A proline sat in a loop of the target, a MaoC-like domain-containing protein, just past a short helix and ahead of a methionine and two glycines. In the starting antibody Fv, VL gathered around this loop while VH lay against the helix. All structures and binding outcomes here were predicted by computation, and none came from an experiment.

The target was: MRNTMTQRLEEVSMRVTQADIDIYAELTDDFNPLHVDPAFAATTPMGGTIAHGTLSVNLIWQSLARSLGAAALARIDLDIRFLKPLFAGGAITAGGQPDAAEPDRYEVWVKGADGATLIAGHARLAPITD

The starting Fv was: VH: EVQLVQSGAEVKKPGSSVKVSCKASGGTSSRVAYSWVRQAPGQGLEWMGVIFPYYDIINYAQKFQGRVTITADESTSTAYMELSSLRSEDTAVYYCARNDSDKPAATYWGQGTLVTVSS VL: NFMLTQPHSVSESPGKTVTISCTRSSGSIDYSRIQWYQQRPGSAPTTVIYEDSKRLSGVPDRFSGSIDSSSNSASLTISGLKTEDEADYYCQSGDLSTTDRVFGGGTKLTVL

The two are predicted to dock like this:
Amino acid sequence: MRNTMTQRLEEVSMRVTQADIDIYAELTDDFNPLHVDPAFAATTPMGGTIAHGTLSVNLIWQSLARSLGAAALARIDLDIRFLKPLFAGGAITAGGQPDAAEPDRYEVWVKGADGATLIAGHARLAPITD
Amino acid sequence: EVQLVQSGAEVKKPGSSVKVSCKASGGTSSRVAYSWVRQAPGQGLEWMGVIFPYYDIINYAQKFQGRVTITADESTSTAYMELSSLRSEDTAVYYCARNDSDKPAATYWGQGTLVTVSS
Amino acid sequence: NFMLTQPHSVSESPGKTVTISCTRSSGSIDYSRIQWYQQRPGSAPTTVIYEDSKRLSGVPDRFSGSIDSSSNSASLTISGLKTEDEADYYCQSGDLSTTDRVFGGGTKLTVL
């Protein structure tokens, strides 16, 4: 287990299928048709179904957990922005690296197969004081 | 297989309204969307709006907001598009298109309805 | 709103390959899935590509779609051109700010 912020985070990858999105809708009780109804999604400006944003955020948490240990997650403040949607069938990779200017945080991301950034932000590790 | 049959050609005066129908036959889906697209002579395609009755969704293109009304009668599988305050620039072929619940794209297109606006 | 810019016309010989571009003027091409439509003279449009690169059932595999995020554009590529491919081609994308669906200006493909 690493207690220091000196190395890149262990990456976590997933290809997110419509079936995966449908399962996630069941788990979260979020059945917005933009996620689960391809005919509906085709009529919207998106033009296809998209994953729930939190599905992708979970991969960031998995990357952090694998790299820093599950106990460290309780000390992490995650501040991210959604930049691009993840369409059904897309592959994503969550990862991160130490922030060059800030010793107590990681730059974190979710990137698509083509390298485009879908989520970007920071994970700040609170000091051990309580 | 779904077929879309539209109402016949119309000649209208400026300032009047036109209502075009689009009747679907065949198909088994209860979740369907109807889109309306027009094409002026020698010009490209122009999206006008969509209705998805199952979700109670109607969206109009900004250009037509306030002049276009899209409706559907699910009992007869018929969609309608009404365009008011007609101008000569509204002379076009008006197409309906349909997505069924298992079709992620506008798979079915009607034959088109010529609407001519002349004084 | 944004515009989708296509070349007005393209031409190529039978058996050759043609690529039709579709460039989005503002906002990322990646915000919405791209559709491609074919319209032969005197006919209604038909869908050939949906969700960037997926062919509708019955569309020959010589039709392909792709996205280039760096140039903010989509492309329709037709290989092994046949005279029956002579048609107008339109791309379409969505405008998240207005909920509009936006067509490109169209490209007339001539097969010489």

I have numbered each chain sequentially and marked antibody residues VH or VL, so unmarked residues belong to the target. Each mutant was built on the template, the best design up to that point, and compared with it.

The first mutant was VH Y55L+P104E. VH Y55, in CDR-H2, lay against P33, D37 and F40 and hydrogen-bonded to D37, while VH P104 in CDR-H3 grazed P38 and A42. Predicted binding came out far weaker than for the template, and the Fv could not be placed reliably. Leucine lacks both ring and hydroxyl, and the glutamate may have brought its charge too near D37, but I could not separate the two effects.

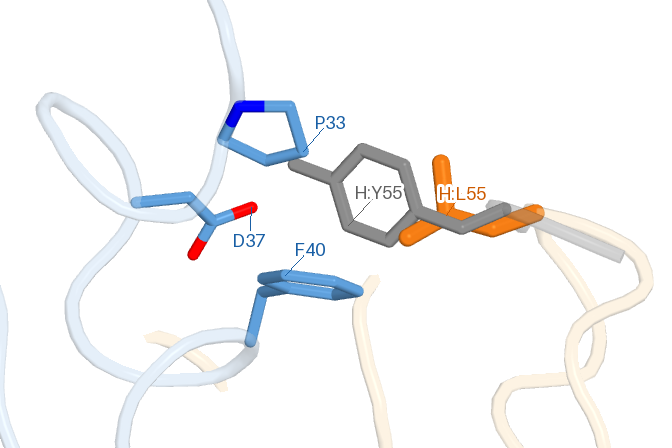
VH Y55L overlaid on the template's pose beside P33, D37 and F40, with the old side chain gray, the new one orange and target residues blue. Dashes in these pictures mark polar contacts in a single prediction; the text goes by what most predictions agree on, which may be fewer bonds.

VH Y55R+S101R replaced the same tyrosine along with a CDR-H3 serine that brushed D37 and A39. The modelled interface became much weaker, again with no dependable binding geometry. Arginines might have paired with D37, but any such attraction apparently could not offset the lost ring or the added bulk.

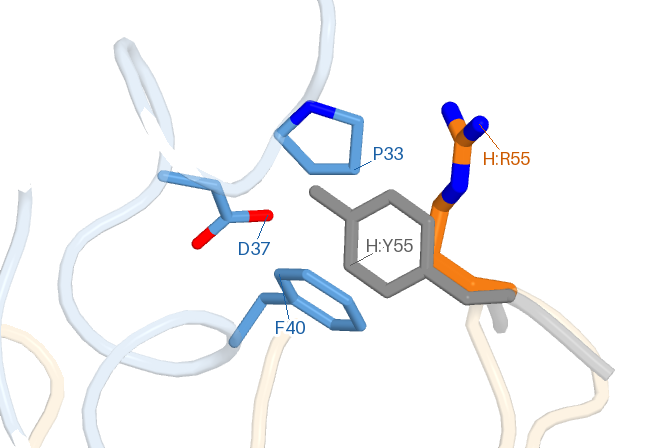
VH Y55R beside P33, D37 and F40.

VL S32V+R33Y fell in CDR-L1. The serine hydrogen-bonded to the backbone of P45 and M46 and rested on M46. The arginine made a main-chain hydrogen bond to the M46 backbone and lay across G47 and F87. My read of the prediction was a large loss in affinity. No convincing complex emerged. Valine cannot make the serine's side-chain hydrogen bonds, a plausible cause, though the tyrosine may have contributed.

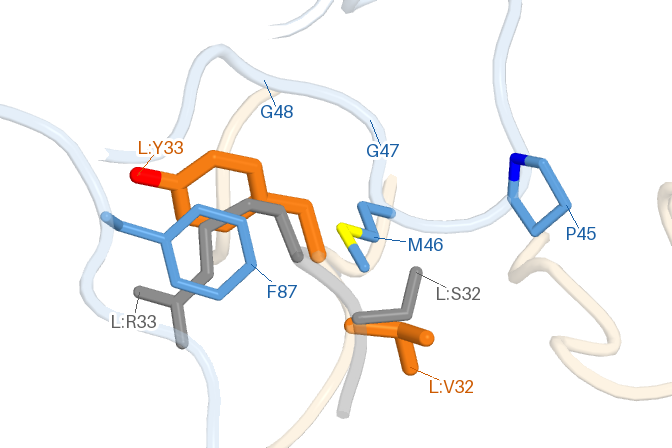
VL S32V+R33Y with P45, M46, G47, G48 and F87.

VH F52M changed a single CDR-H2 residue, whose ring sat on A39 and F40. Computed binding was far worse than the template's, and the Fv found no settled position. Since methionine is also hydrophobic, I inferred that this face of the helix preferred the flat, rigid shape of a ring.

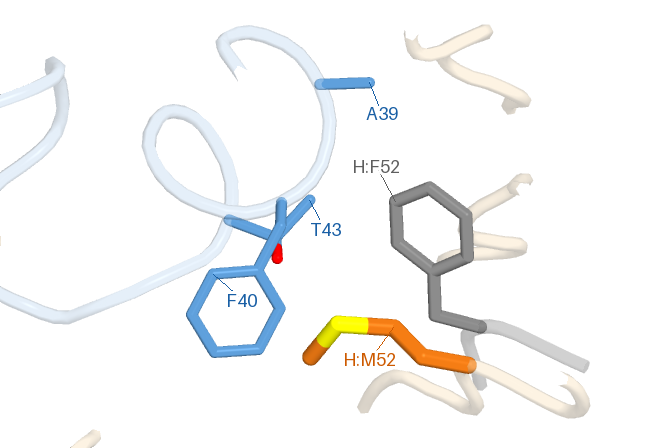
VH F52M next to A39, F40 and T43.

VL D30G removed a CDR-L1 aspartate that leaned on K84 and formed a salt bridge with it. The predicted grip stayed about as it was, and the template was kept. Glycine left only a glancing contact with F87. The salt bridge was probably worth little, as is common for ion pairs that compete with water.

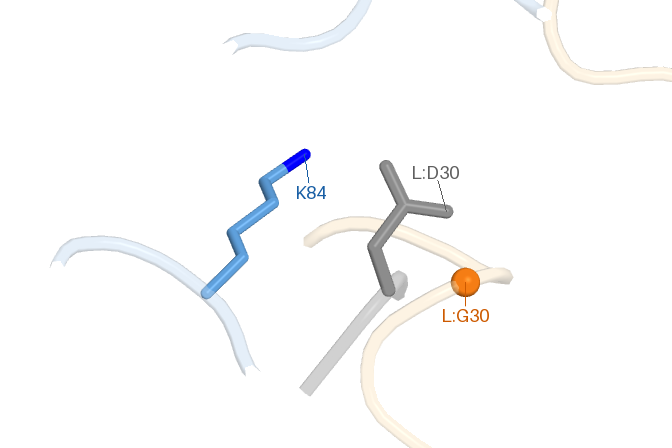
VL D30G near K84.

VL G94P+T99D altered CDR-L3, where the glycine skimmed P45 and the threonine pressed against it. This Fv was predicted to grip the target far worse, and its placement was uncertain. Proline may have distorted the antibody loop, or aspartate may have been a poor neighbour for the nonpolar ring of P45.

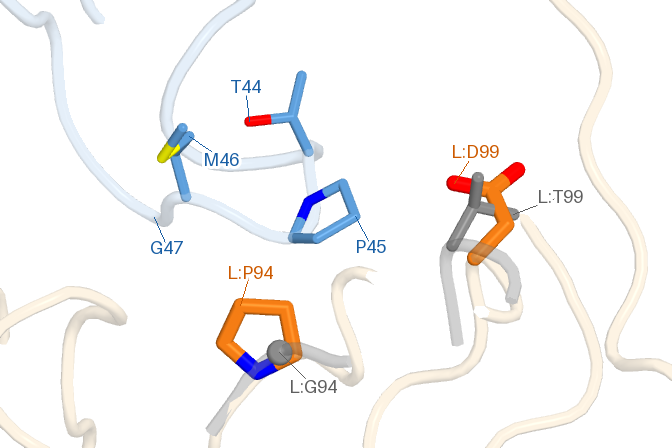
VL G94P+T99D overlaid on the template's pose, with T44, P45, M46 and G47.

VL Y31M exchanged a CDR-L1 tyrosine that rested against K84. Binding came out stronger in the prediction, and this mutant became the template. Methionine kept the K84 contact and also reached P85. Its flexible, nonpolar chain presumably followed the lysine's aliphatic stem and the adjoining proline better than a stiff ring could.

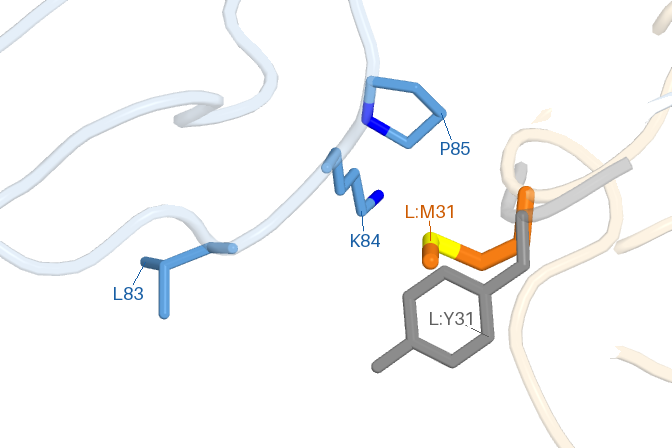
VL Y31M alongside L83, K84 and P85.

VL G94F put a large ring where glycine had only just reached P45. The computed interface became weaker. Phenylalanine did settle against T44, P45 and G47, but VL S32 lost its hydrogen bond to the M46 backbone, VL L96 came off M46, and VL R101 lost its bond to the T44 backbone. The ring seemed to have wedged itself in at its neighbours' expense.

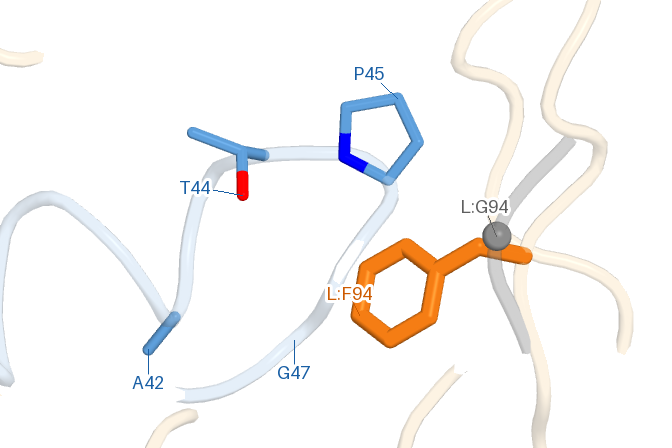
VL G94F among A42, T44, P45 and G47.

VH R31P + VL S32P placed a proline in each chain. The arginine, in CDR-H1, formed a salt bridge with D37, and the serine hydrogen-bonded to the backbone of P45 and M46. I read the result as a probable steep loss in predicted affinity, with no trustworthy structure to inspect. Proline can supply neither interaction and restricts the backbone, so either mutation could have been responsible.

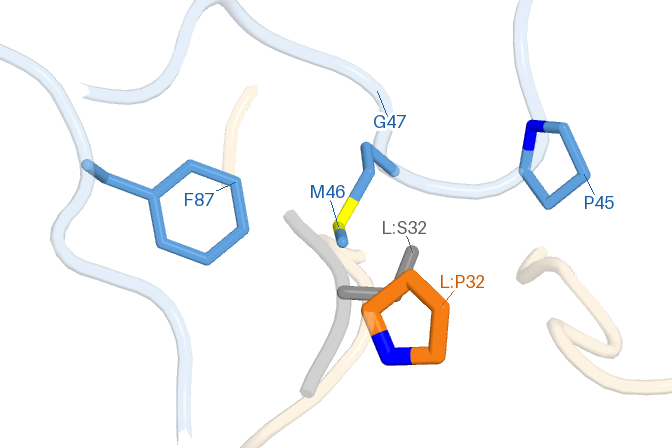
VL S32P with P45, M46, G47 and F87.

VH F52R+Y55F changed two CDR-H2 aromatics. In this template the phenylalanine touched F40, and the tyrosine still covered P33, D37 and F40, hydrogen-bonding to D37. Predicted binding was worse than the template's. Arginine stayed on F40 and hydrogen-bonded to the side chain and backbone of T43, perhaps partly compensating for the missing ring. VH F55 held P33 and F40 but let go of D37, and the salt bridge from VL D30 to K84 also disappeared. The new bonds apparently did not repay these losses.

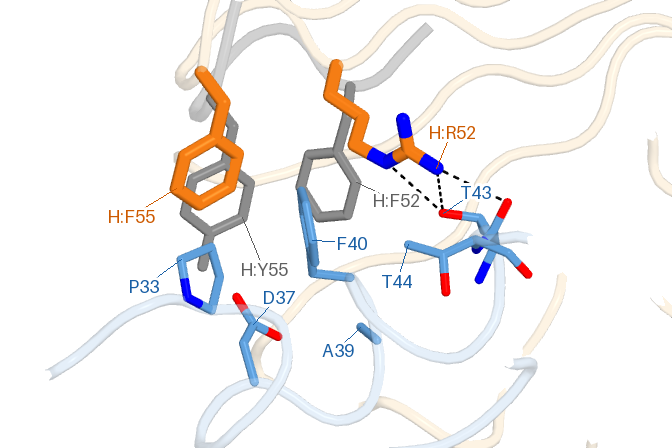
VH F52R+Y55F facing P33, D37, A39, F40, T43 and T44.

VH I57V + VL T98S trimmed a carbon each from a CDR-H2 isoleucine lying on F40 and a CDR-L3 threonine with no lasting target contact. The modelled grip tightened, and both mutations joined the template. The valine now only brushed F40, and the serine P45. Elsewhere, VH S101 gained a hydrogen bond to D37 and VL Q35 one to the G47 backbone, while VL L96 eased off M46 and VL T99 off P45. The smaller side chains may have let the Fv reseat, though I could not credit either alone.

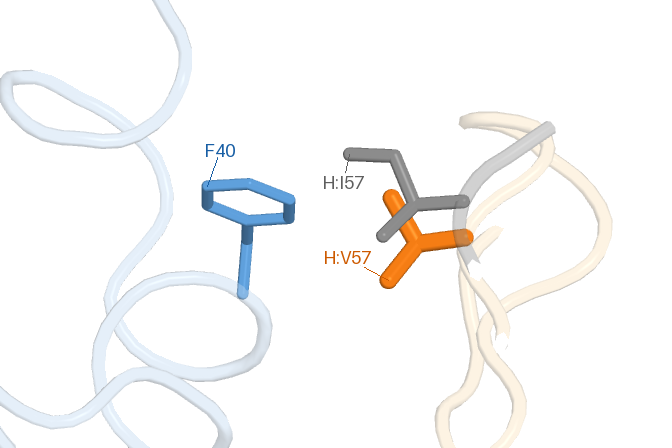
VH I57V beside F40.

VL T99N+R101L lay in CDR-L3, where the threonine by now only grazed P45 and the arginine hydrogen-bonded to the backbone of T44 and P45. This Fv was predicted to grip better and became the template. Asparagine sat against P45, leucine lightly touched T43, T44 and P45, and VL L96 returned to M46. The arginine's bonds were gone, as were those from VL S32 to M46 and VL Q35 to G47. Closer packing, or no longer having to bury a charge, may have outweighed them, but the contacts alone did not explain the gain.

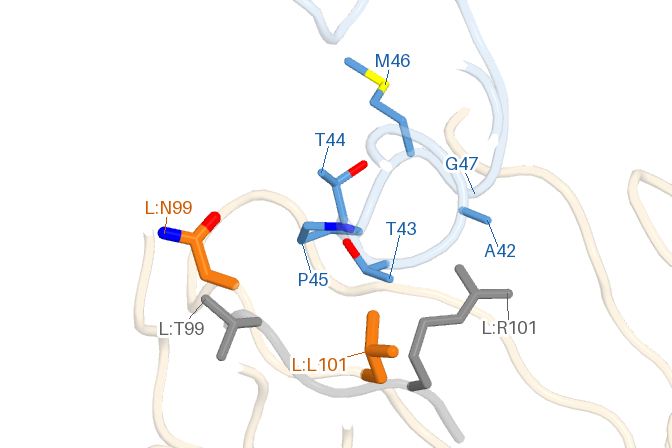
VL T99N+R101L along the target stretch from A42 to G47.

VH D56G removed a CDR-H2 aspartate that had no persistent contact with the target. Computed binding came out about equal, and the template stayed unchanged. Glycine did not engage the target either, so the side chain probably mattered little.

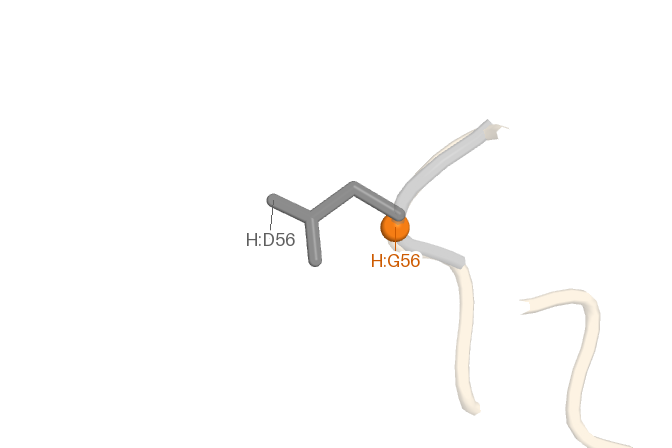
VH D56G, with no target residue near enough to show.

VH F52M + VL Q35S replaced the ring on A39 and F40 together with a glutamine at the fringe of G47. The predicted interface became far weaker. Methionine lay on F40 and T43 but no longer on A39, and the serine made no stable contact. Given how VH F52M had fared alone, I suspected the lost ring, without excluding a cost from the serine.

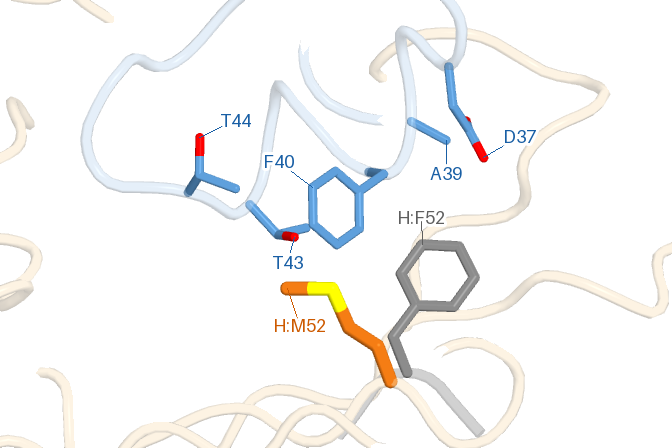
VH F52M with D37, A39, F40, T43 and T44.

VH N99T + VL R33F changed a CDR-H3 asparagine resting on T43 and the arginine that covered G47 and F87 while bonding to M46 through its main chain. My read of the model was a likely loss in affinity. Threonine contacted A39 instead of T43, whereas phenylalanine preserved the arginine's contacts and added G48. Leaving T43 or losing the charge may have hurt, but the contacts gave no clear answer.

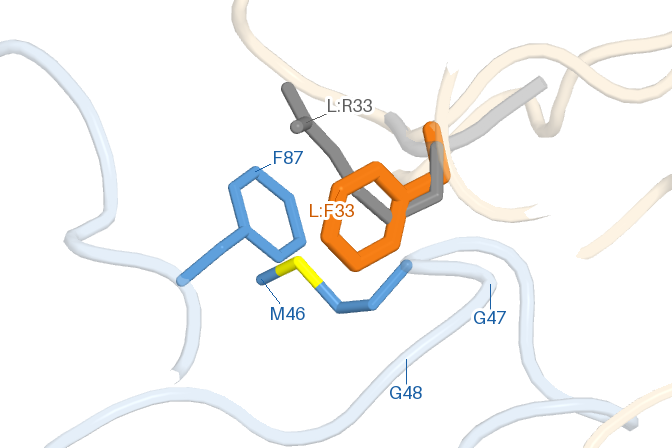
VL R33F against M46, G47, G48 and F87.

The best design overall carried VH I57V and VL Y31M+T98S+T99N+R101L. It was predicted to bind far better than the start, with moderate confidence in the modelled interface.

Its sequence was: VH: EVQLVQSGAEVKKPGSSVKVSCKASGGTSSRVAYSWVRQAPGQGLEWMGVIFPYYDVINYAQKFQGRVTITADESTSTAYMELSSLRSEDTAVYYCARNDSDKPAATYWGQGTLVTVSS VL: NFMLTQPHSVSESPGKTVTISCTRSSGSIDMSRIQWYQQRPGSAPTTVIYEDSKRLSGVPDRFSGSIDSSSNSASLTISGLKTEDEADYYCQSGDLSSNDLVFGGGTKLTVL

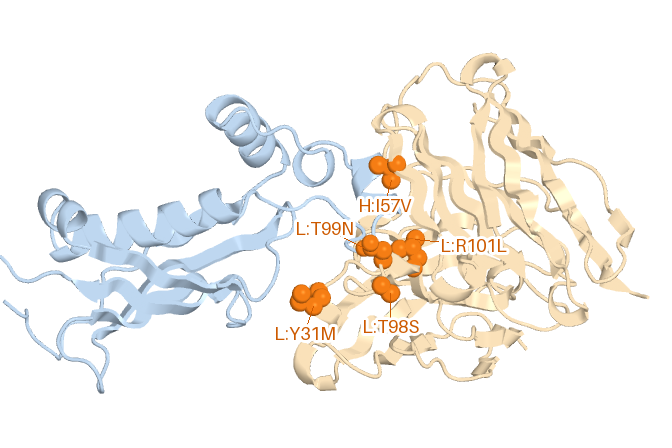
The whole final complex, with the target pale blue, the Fv pale orange and the side chains that differ from the start as orange spheres.

On the target's helical patch, the predictions favored aromatic rings: phenylalanine at VH 52 over A39 and F40, and tyrosine at VH 55 against P33 and F40 with a hydrogen bond to D37. Around them, VH R31 paired with D37, VH V50 and VH N99 met T43, and VH P104 rested on P38 and A39.

At the P45 loop, they favored a small hydrogen-bonding serine at VL 32, arginine at VL 33 across G47 and F87, and leucine at VL 96 on P45 and M46. Asparagine at VL 99 with leucine at VL 101 was supported only as a pair, as were the shorter side chains at VH 57 and VL 98. Beside K84 and P85, a flexible methionine at VL 31 was preferred to tyrosine, while the salt bridge from VL D30 appeared dispensable.

The predictions argued against giving up the ring at VH 52 or crowding VL 94. Every combination that replaced VH Y55, VL S32 or VL R33, or introduced a proline into a contacting loop, also fared worse. Extra contacts did not ensure stronger predicted binding, particularly when they displaced those of neighbouring residues.